# A minibinder for a bacterial cytidyltransferase-like protein

The starting design is a 94-residue minibinder that lays a loop along a strand of its target, a bacterial cytidyltransferase-like domain-containing protein, with a helix on either side.

Target sequence: MIVYTVGTFDLLHVGHLALLNHCKSLGDVLAVGVASDEVVNLYKPNVPVVPLEQRVEMLQALSCVDIVRPYHELEYVSGCIAVDVDIFVIGEDWGTQAHNLDVDAYLREMGKEIAQVRYNPRTSSTRIKQMVLAQSQAHRKPELMVS

Starting binder sequence: SPSPNPEAILRFLKRLEDGNFVVSKRFLAKLEKFLEERGFLDENGEFDEEKFLRAIYEGDDEDFLYNFRDKYSESDLENMAEAIKKALKEYRAQ

In silico complex, binder last:
């Protein structure tokens, strides 16, 4: 079974690892699609903190990840075709946007499976960014100490 | 009883030359272990393409590789054999 999942995987953390270990448990080969900054910017106002090439390298080092595929357009059908997917794994935020409907229709036509994973984040990239900002502001010198 | 399904590994290897992929050392190690266990490595550790293709075309009908001749064209199987050779060479260069 070839399992495929997609994401940004910015600031790789234990929540990502839990998701990817679960994906790996579903099959023999785990392929991970990694969104380029261009793709992330289509639905988020900010750029990932970690450059794409480094996000790829971090994922490649994980024991549960067999293959990494960067992608540059917000659509999933080409990636599913490229890896010859058996199970496409989606998160709880699965929606009704065109790219979700397109991959759902493709997988149904091909008799392939979509598995939805309950994502239970002990941490998140957003939470990490917020903690860093709070620590940085805590170390800032007071401007009111001007003589 | 068998290790991770070798069909998934072989099926994906056919895709390596067509895609923008980064492959882990552990995936390549699984490939090498499969080749060794099936006797597809010669005395020098080199991939024996003829033996691999013979297992597909002339092998035991209880062997999962026997079914590949019905699933894949001759060109697909030749591309798969070339991908195996390339992947094993890259793994050993590490």
């Amino acid at each position: 079974m070839i399992v495929y999942t997609v994401g940004t995987f910015d600031l790789l953390h234990v929540g990502h690892l839990a998701l990817l270990n679960h994906c790996k448990s579903l099959g023999d080969v785990l392929a991970v699609g990694v969104a380029s900054d261009e793709v992330v910017n289509l639905y988020k106002p900010n750029v990932p903190v970690v450059p794409l090439e480094q996000r790829v390298e971090m994922l490649q080092a994980l024991s549960c990840v067999d293959i990494v595929r960067p992608y540059h357009e917000l659509e999933y059908v080409s990636g599913c075709i490229a890896v010859d997917v058996d199970i496409f794994v989606i998160g709880e935020d699965w929606g009704t946007q065109a790219h979700n409907l397109d991959v759902d229709a493709y997988l149904r036509e091909m008799g392939k499976e979509i598995a939805q994973v309950r994502y239970n984040p002990r941490t998140s990239s957003t939470r990490i960014k917020q903690m860093v900002l709070a620590q940085s502001q805590a170390h800032r010198k007071p401007e009111l100490m001007v003589s | 009883s068998p290790s991770p399904n070798p069909e998934a590994i072989l099926r994906f290897l056919k895709r390596l030359e067509d895609g923008n992929f980064v492959v882990s050392k552990r995936f390549l190690a699984k490939l090498e272990k499969f080749l060794e266990e099936r006797g597809f490595l010669d005395e020098n550790g080199e991939f024996d393409e003829e033996k691999f293709l013979r297992a597909i075309y002339e092998g035991d009908d209880e062997d999962f590789l026997y079914n590949f001749r019905d699933k894949y064209s001759e060109s697909d199987l030749e591309n798969m054999a070339e991908a195996i050779k390339k992947a094993l060479k890259e793994y050993r260069a590490q």

All structures here are models, and every verdict on binding comes from a prediction rather than a measurement.

In the binder's loop, Val22 and Ser24 form backbone hydrogen bonds with target Val68 and Asp66. Binder Phe12, in helix 1, and Phe21, in the loop, rest on a largely nonpolar patch around target Ile67 and Val83. Binder Arg11 pairs with target Asp84 and Asp86, while Arg26 and Lys30 of helix 2 pair with target Asp66. Each variant is compared with its parent, the best design up to that point.

## The flanking helices and the nonpolar patch

The first variant, A8L/R26I, is disfavored by the calculation. In the parent, Ala8 of helix 1 only grazes the target near Ile2 and Val29, whereas Arg26 adds to its salt bridge by hydrogen bonding to the backbone of target Leu62, Ser63 and Val65. Isoleucine can do neither job, and leucine may crowd position 8. The variant has no reliable modelled placement, and the two effects cannot be separated.

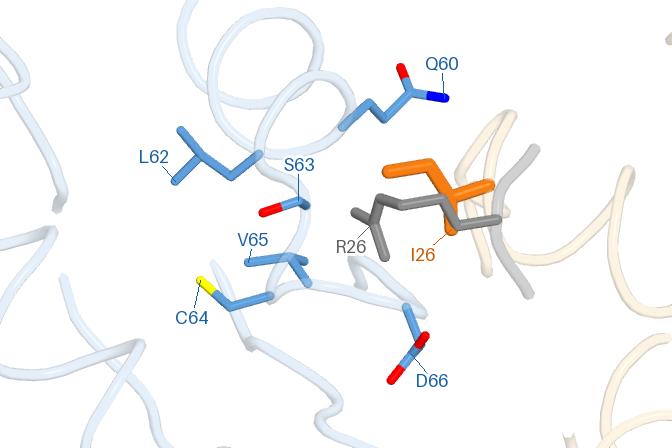
R26I beside target Leu62, Ser63, Val65 and Asp66, with the old side chain gray, the new one orange and target residues blue. The close-ups each come from a single predicted structure, whose polar contacts are dashed; a bond that most other predictions lack is treated as absent in the text.

N5E, near the start of helix 1, leaves the prediction essentially unchanged. Asn5 lies against target Asp28 and hydrogen bonds to it through the backbone. Glu5 keeps the packing without that bond, which suggests the bond matters little. The parent is retained.

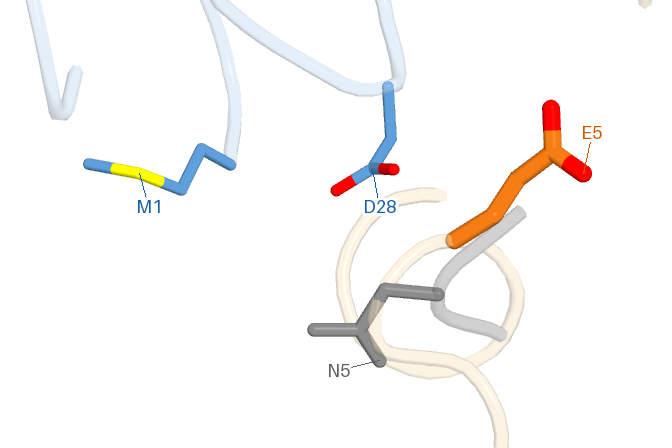
N5E next to target Met1 and Asp28.

The calculation disfavors F21W. Binder Phe21 fits against target Ile67, Arg69, Ala82 and Val83, but with tryptophan the complex cannot be modelled with confidence. The larger ring system may not fit that space.

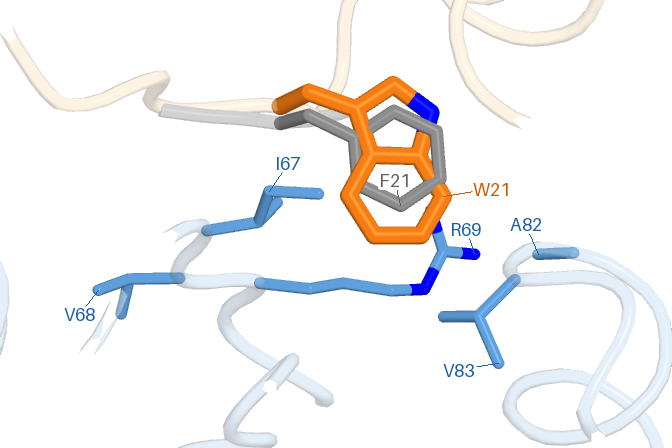
F21W among target Ile67, Arg69, Ala82 and Val83.

F12Y is strongly disfavored. Binder Phe12 packs on target Ile67 and Val83, and the tyrosine variant finds no dependable binding position. A plausible cause is the added hydroxyl, which needs both room and a polar partner on this greasy surface.

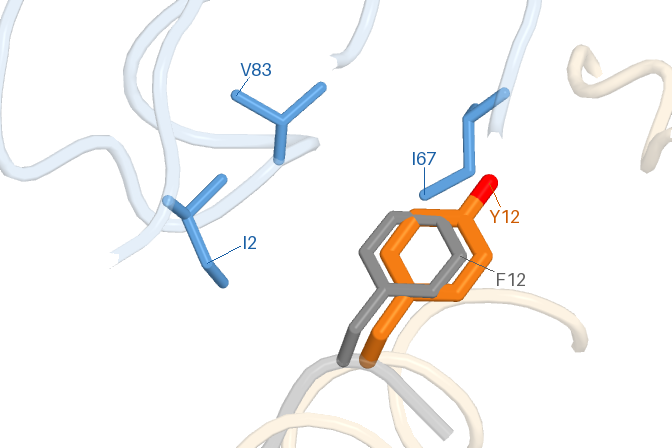
F12Y near target Ile2, Ile67 and Val83.

## Helix 1 and the edges of the patch

R15N is favored by the calculation and becomes the parent. Arg15 hydrogen bonds to the backbone of target Ile81 and leans on Asp84. The shorter Asn15 bonds to the backbone of both Ile81 and Ala82, so a compact amide appears to suit this end of a target helix. Binder Lys14 also gains a salt bridge with Asp84, although binder Val23 loses its backbone bond to target Gln60.

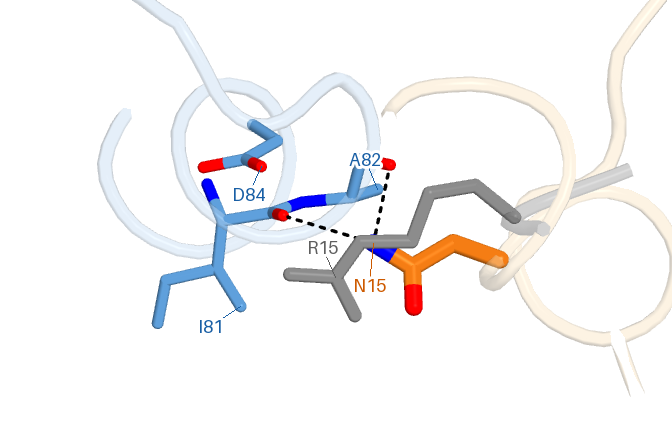
R15N beside target Ile81, Ala82 and Asp84.

On this new parent, F12Y is again heavily disfavored. Phenylalanine's packing on target Ile67 and Val83 once more gives way to an uncertain placement, so Asn15 does not make the hydroxyl acceptable.

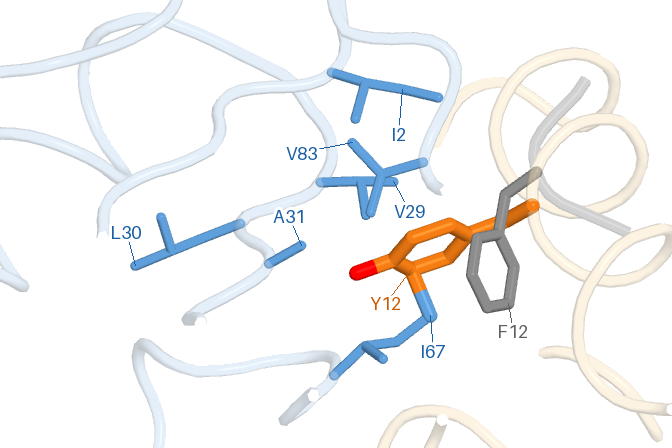
F12Y with target Ile2, Val29, Ile67 and Val83.

The pair N20W/F27I is disfavored. Loop residue Asn20 hardly meets the target, and Trp20 reaches target His72. In helix 2, Phe27 packs on target Val29 and Asp66, while Ile27 keeps only Asp66. Binder Lys30 is no longer close to the like charge of target Lys24. The lost ring contact may outweigh these gains, but neither substitution is tested alone.

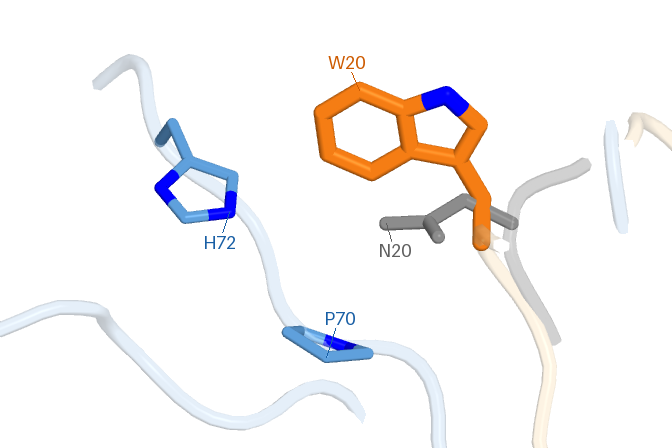
N20W near target Pro70 and His72.

The calculation also disfavors F12Q/F27L. Gln12 still touches target Ile67 and Val83, adding Ile2 and a hydrogen bond to the Val83 backbone. Leu27 trades target Val29 and Asp66 for Ile67. Elsewhere, binder Lys14 loses its salt bridge and Asn15 its bond to Ile81. Putting a polar amide on a nonpolar patch may be costly, though position 27 could equally be responsible.

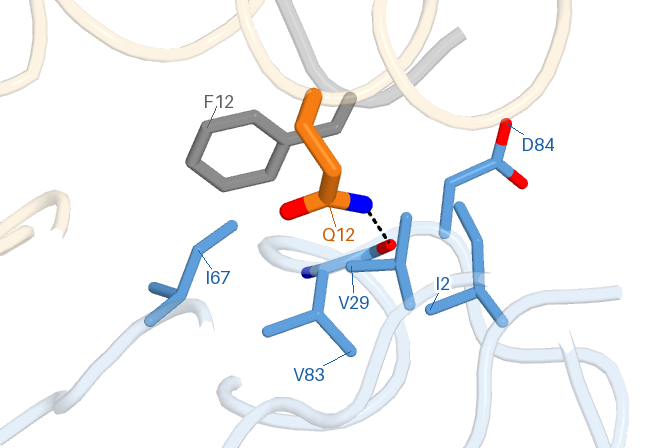
F12Q among target Ile2, Ile67 and Val83.

## The loop along the target strand

N5E/V22R is favored, and both substitutions are carried forward. Glu5 rests on target Asp28 as asparagine does. Arg22 preserves valine's packing on target Val56 and Gln60 and its backbone pairing with Val68, and binder Val23 regains its bond to Gln60. Since N5E alone was neutral on an earlier parent, arginine is the likelier contributor, though its contacts in this model do not show why.

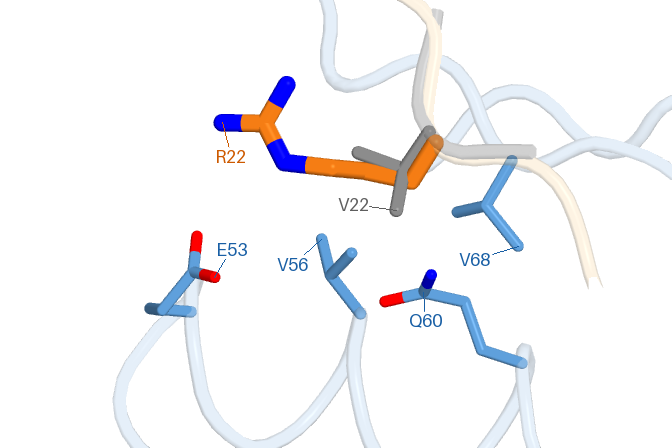
V22R beside target Glu53, Val56, Gln60 and Val68.

With F21I, the calculation strongly disfavors the variant. Of the target residues that Phe21 covers, Ile21 keeps only Arg69, giving up Ile67, Ala82 and Val83. Binder Phe12 picks up packing on Val83, but Asn15 loses its bond to Ala82. Taken with F21W, this suggests that the site selects for the size and shape of a phenyl ring.

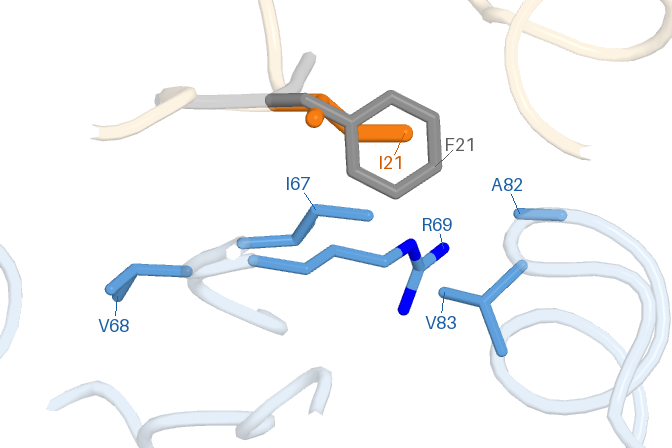
F21I among target Ile67, Arg69, Ala82 and Val83.

V23L is favored by the calculation and joins the parent. Leu23 keeps valine's backbone bond to target Gln60 and also packs on Ile67. Its longer side chain probably extends the nonpolar cluster formed by binder Phe12 and Phe21.

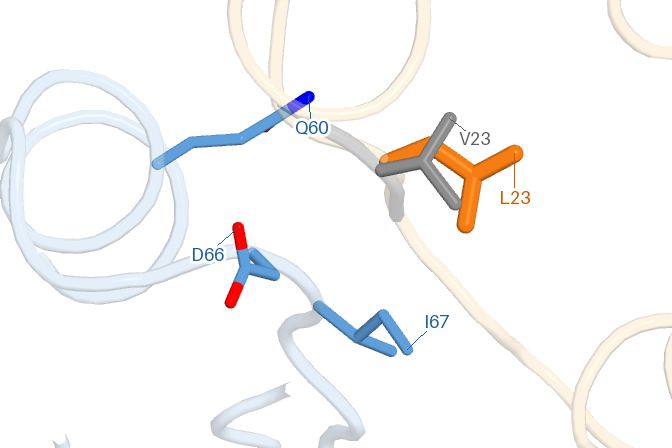
V23L next to target Gln60, Asp66 and Ile67.

Next, G19E/R22V is disfavored. Loop residue Gly19 has no lasting target contact, whereas Glu19 forms a salt bridge with target Arg69 and touches Ala82. In the current parent, however, Arg22 has a salt bridge with target Glu53 and a hydrogen bond to Gln60. Val22 loses these, retaining the backbone pairing and adding packing on Val68. The new charge pair appears not to repay that loss, and replacing a flexible glycine may carry its own cost.

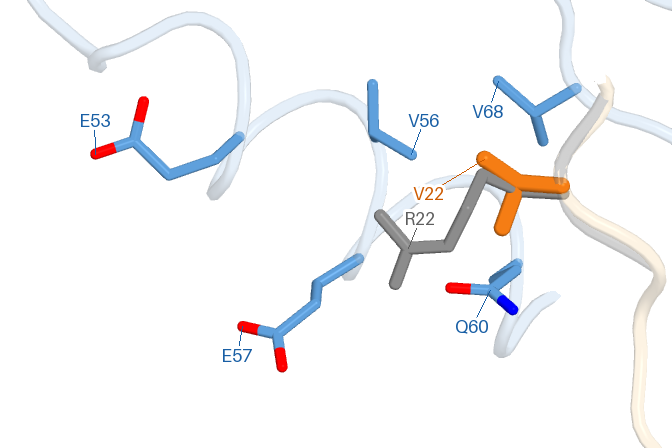
R22V near target Glu53, Val56, Gln60 and Val68.

## The loop and the outlying positions

N67G makes no appreciable difference to the calculation and is not kept. Binder position 67 lies in helix 4, where neither asparagine nor glycine makes sustained contact with the target.

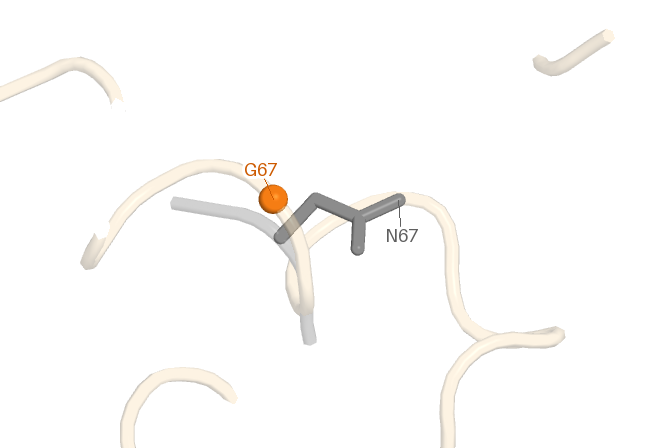
N67G, with no target residue close enough to be drawn.

R22V/S24T comes out about level with the parent, which stays in place. Val22 again forfeits arginine's polar contacts with target Glu53 and Gln60. Thr24 keeps serine's hydrogen bonds to the backbone of target Val65 and Asp66, and adds packing on Gln60 and Val65, presumably through its extra methyl group. Binder Leu23 loses its bond to Gln60.

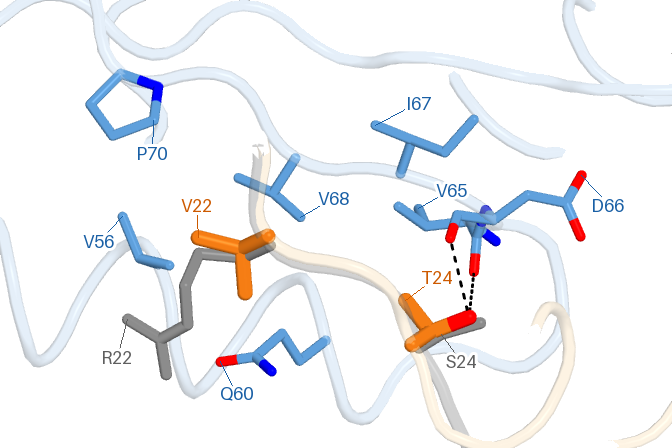
R22V/S24T along target Val56, Gln60, Val65, Asp66 and Val68.

On its own, R22V is disfavored by the calculation. Valine maintains the packing on target Val56 and Gln60 and the backbone pairing with Val68, so the missing Glu53 salt bridge and Gln60 hydrogen bond are the likely cause. This isolates the value of Arg22 and implies that Thr24 offsets its loss in the preceding variant.

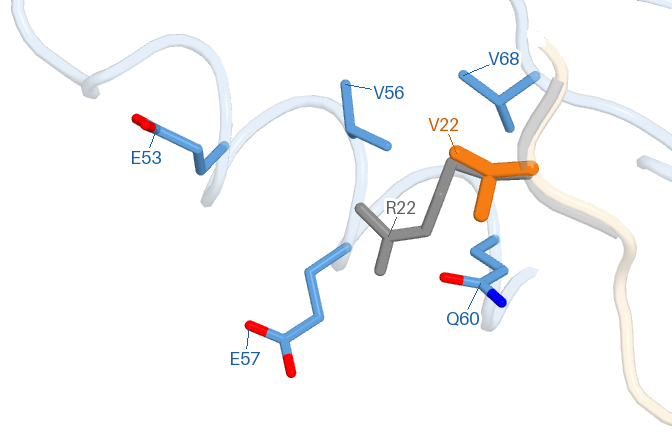
R22V with target Glu53, Val56, Gln60 and Val68.

The calculation is indifferent to E37D, and the parent is unchanged. This substitution in helix 2 shortens an acidic side chain, and neither form holds a contact with the target.

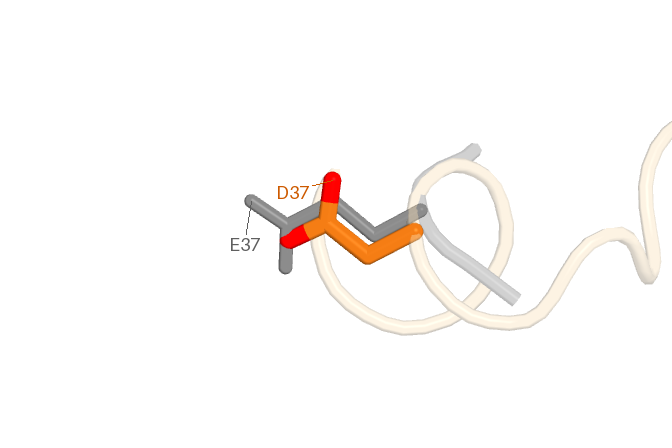
E37D, with no target residue within drawing range.

## The interface as a whole

The best design carries N5E/R15N/V22R/V23L. The calculation favors it by a wide margin over the start and models its interface with confidence.

Final binder sequence: SPSPEPEAILRFLKNLEDGNFRLSKRFLAKLEKFLEERGFLDENGEFDEEKFLRAIYEGDDEDFLYNFRDKYSESDLENMAEAIKKALKEYRAQ

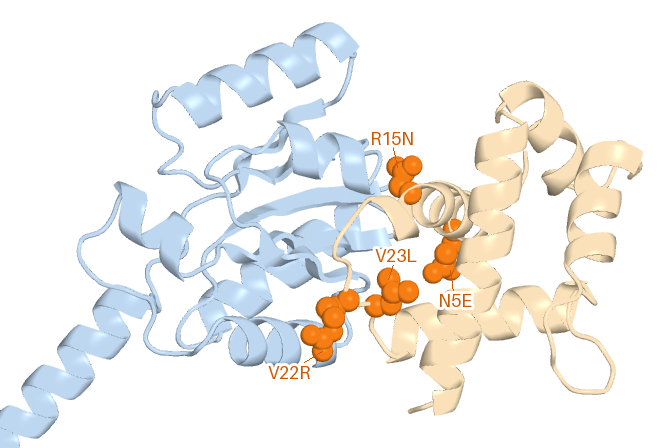
The final complex, with the target pale blue, the binder pale orange and side chains that differ from the start as orange spheres.

The predictions favor a binder whose loop pairs with the backbone of target Asp66 and Val68, beside a closely fitted nonpolar cluster on target Ile67 and Val83. That cluster does best with phenylalanine at binder positions 12 and 21, and with leucine at 23 reaching Ile67. Around it, the preferred side chains are polar: asparagine at 15 for the backbone of target Ala82, arginine at 22 for Glu53 and Gln60, and a small hydroxyl-bearing residue at 24 for the backbone of Val65 and Asp66. Binder Arg11 and Lys14 complement the acidic edge around target Asp84, although neither is varied.

The substitutions to avoid are tyrosine at 12, tryptophan or isoleucine at 21, and a lone return to valine at 22. Binder Arg26 and Phe27 are worth keeping, on the weaker evidence of paired substitutions. The changes tried at binder positions 5, 37 and 67 have little effect on predicted binding.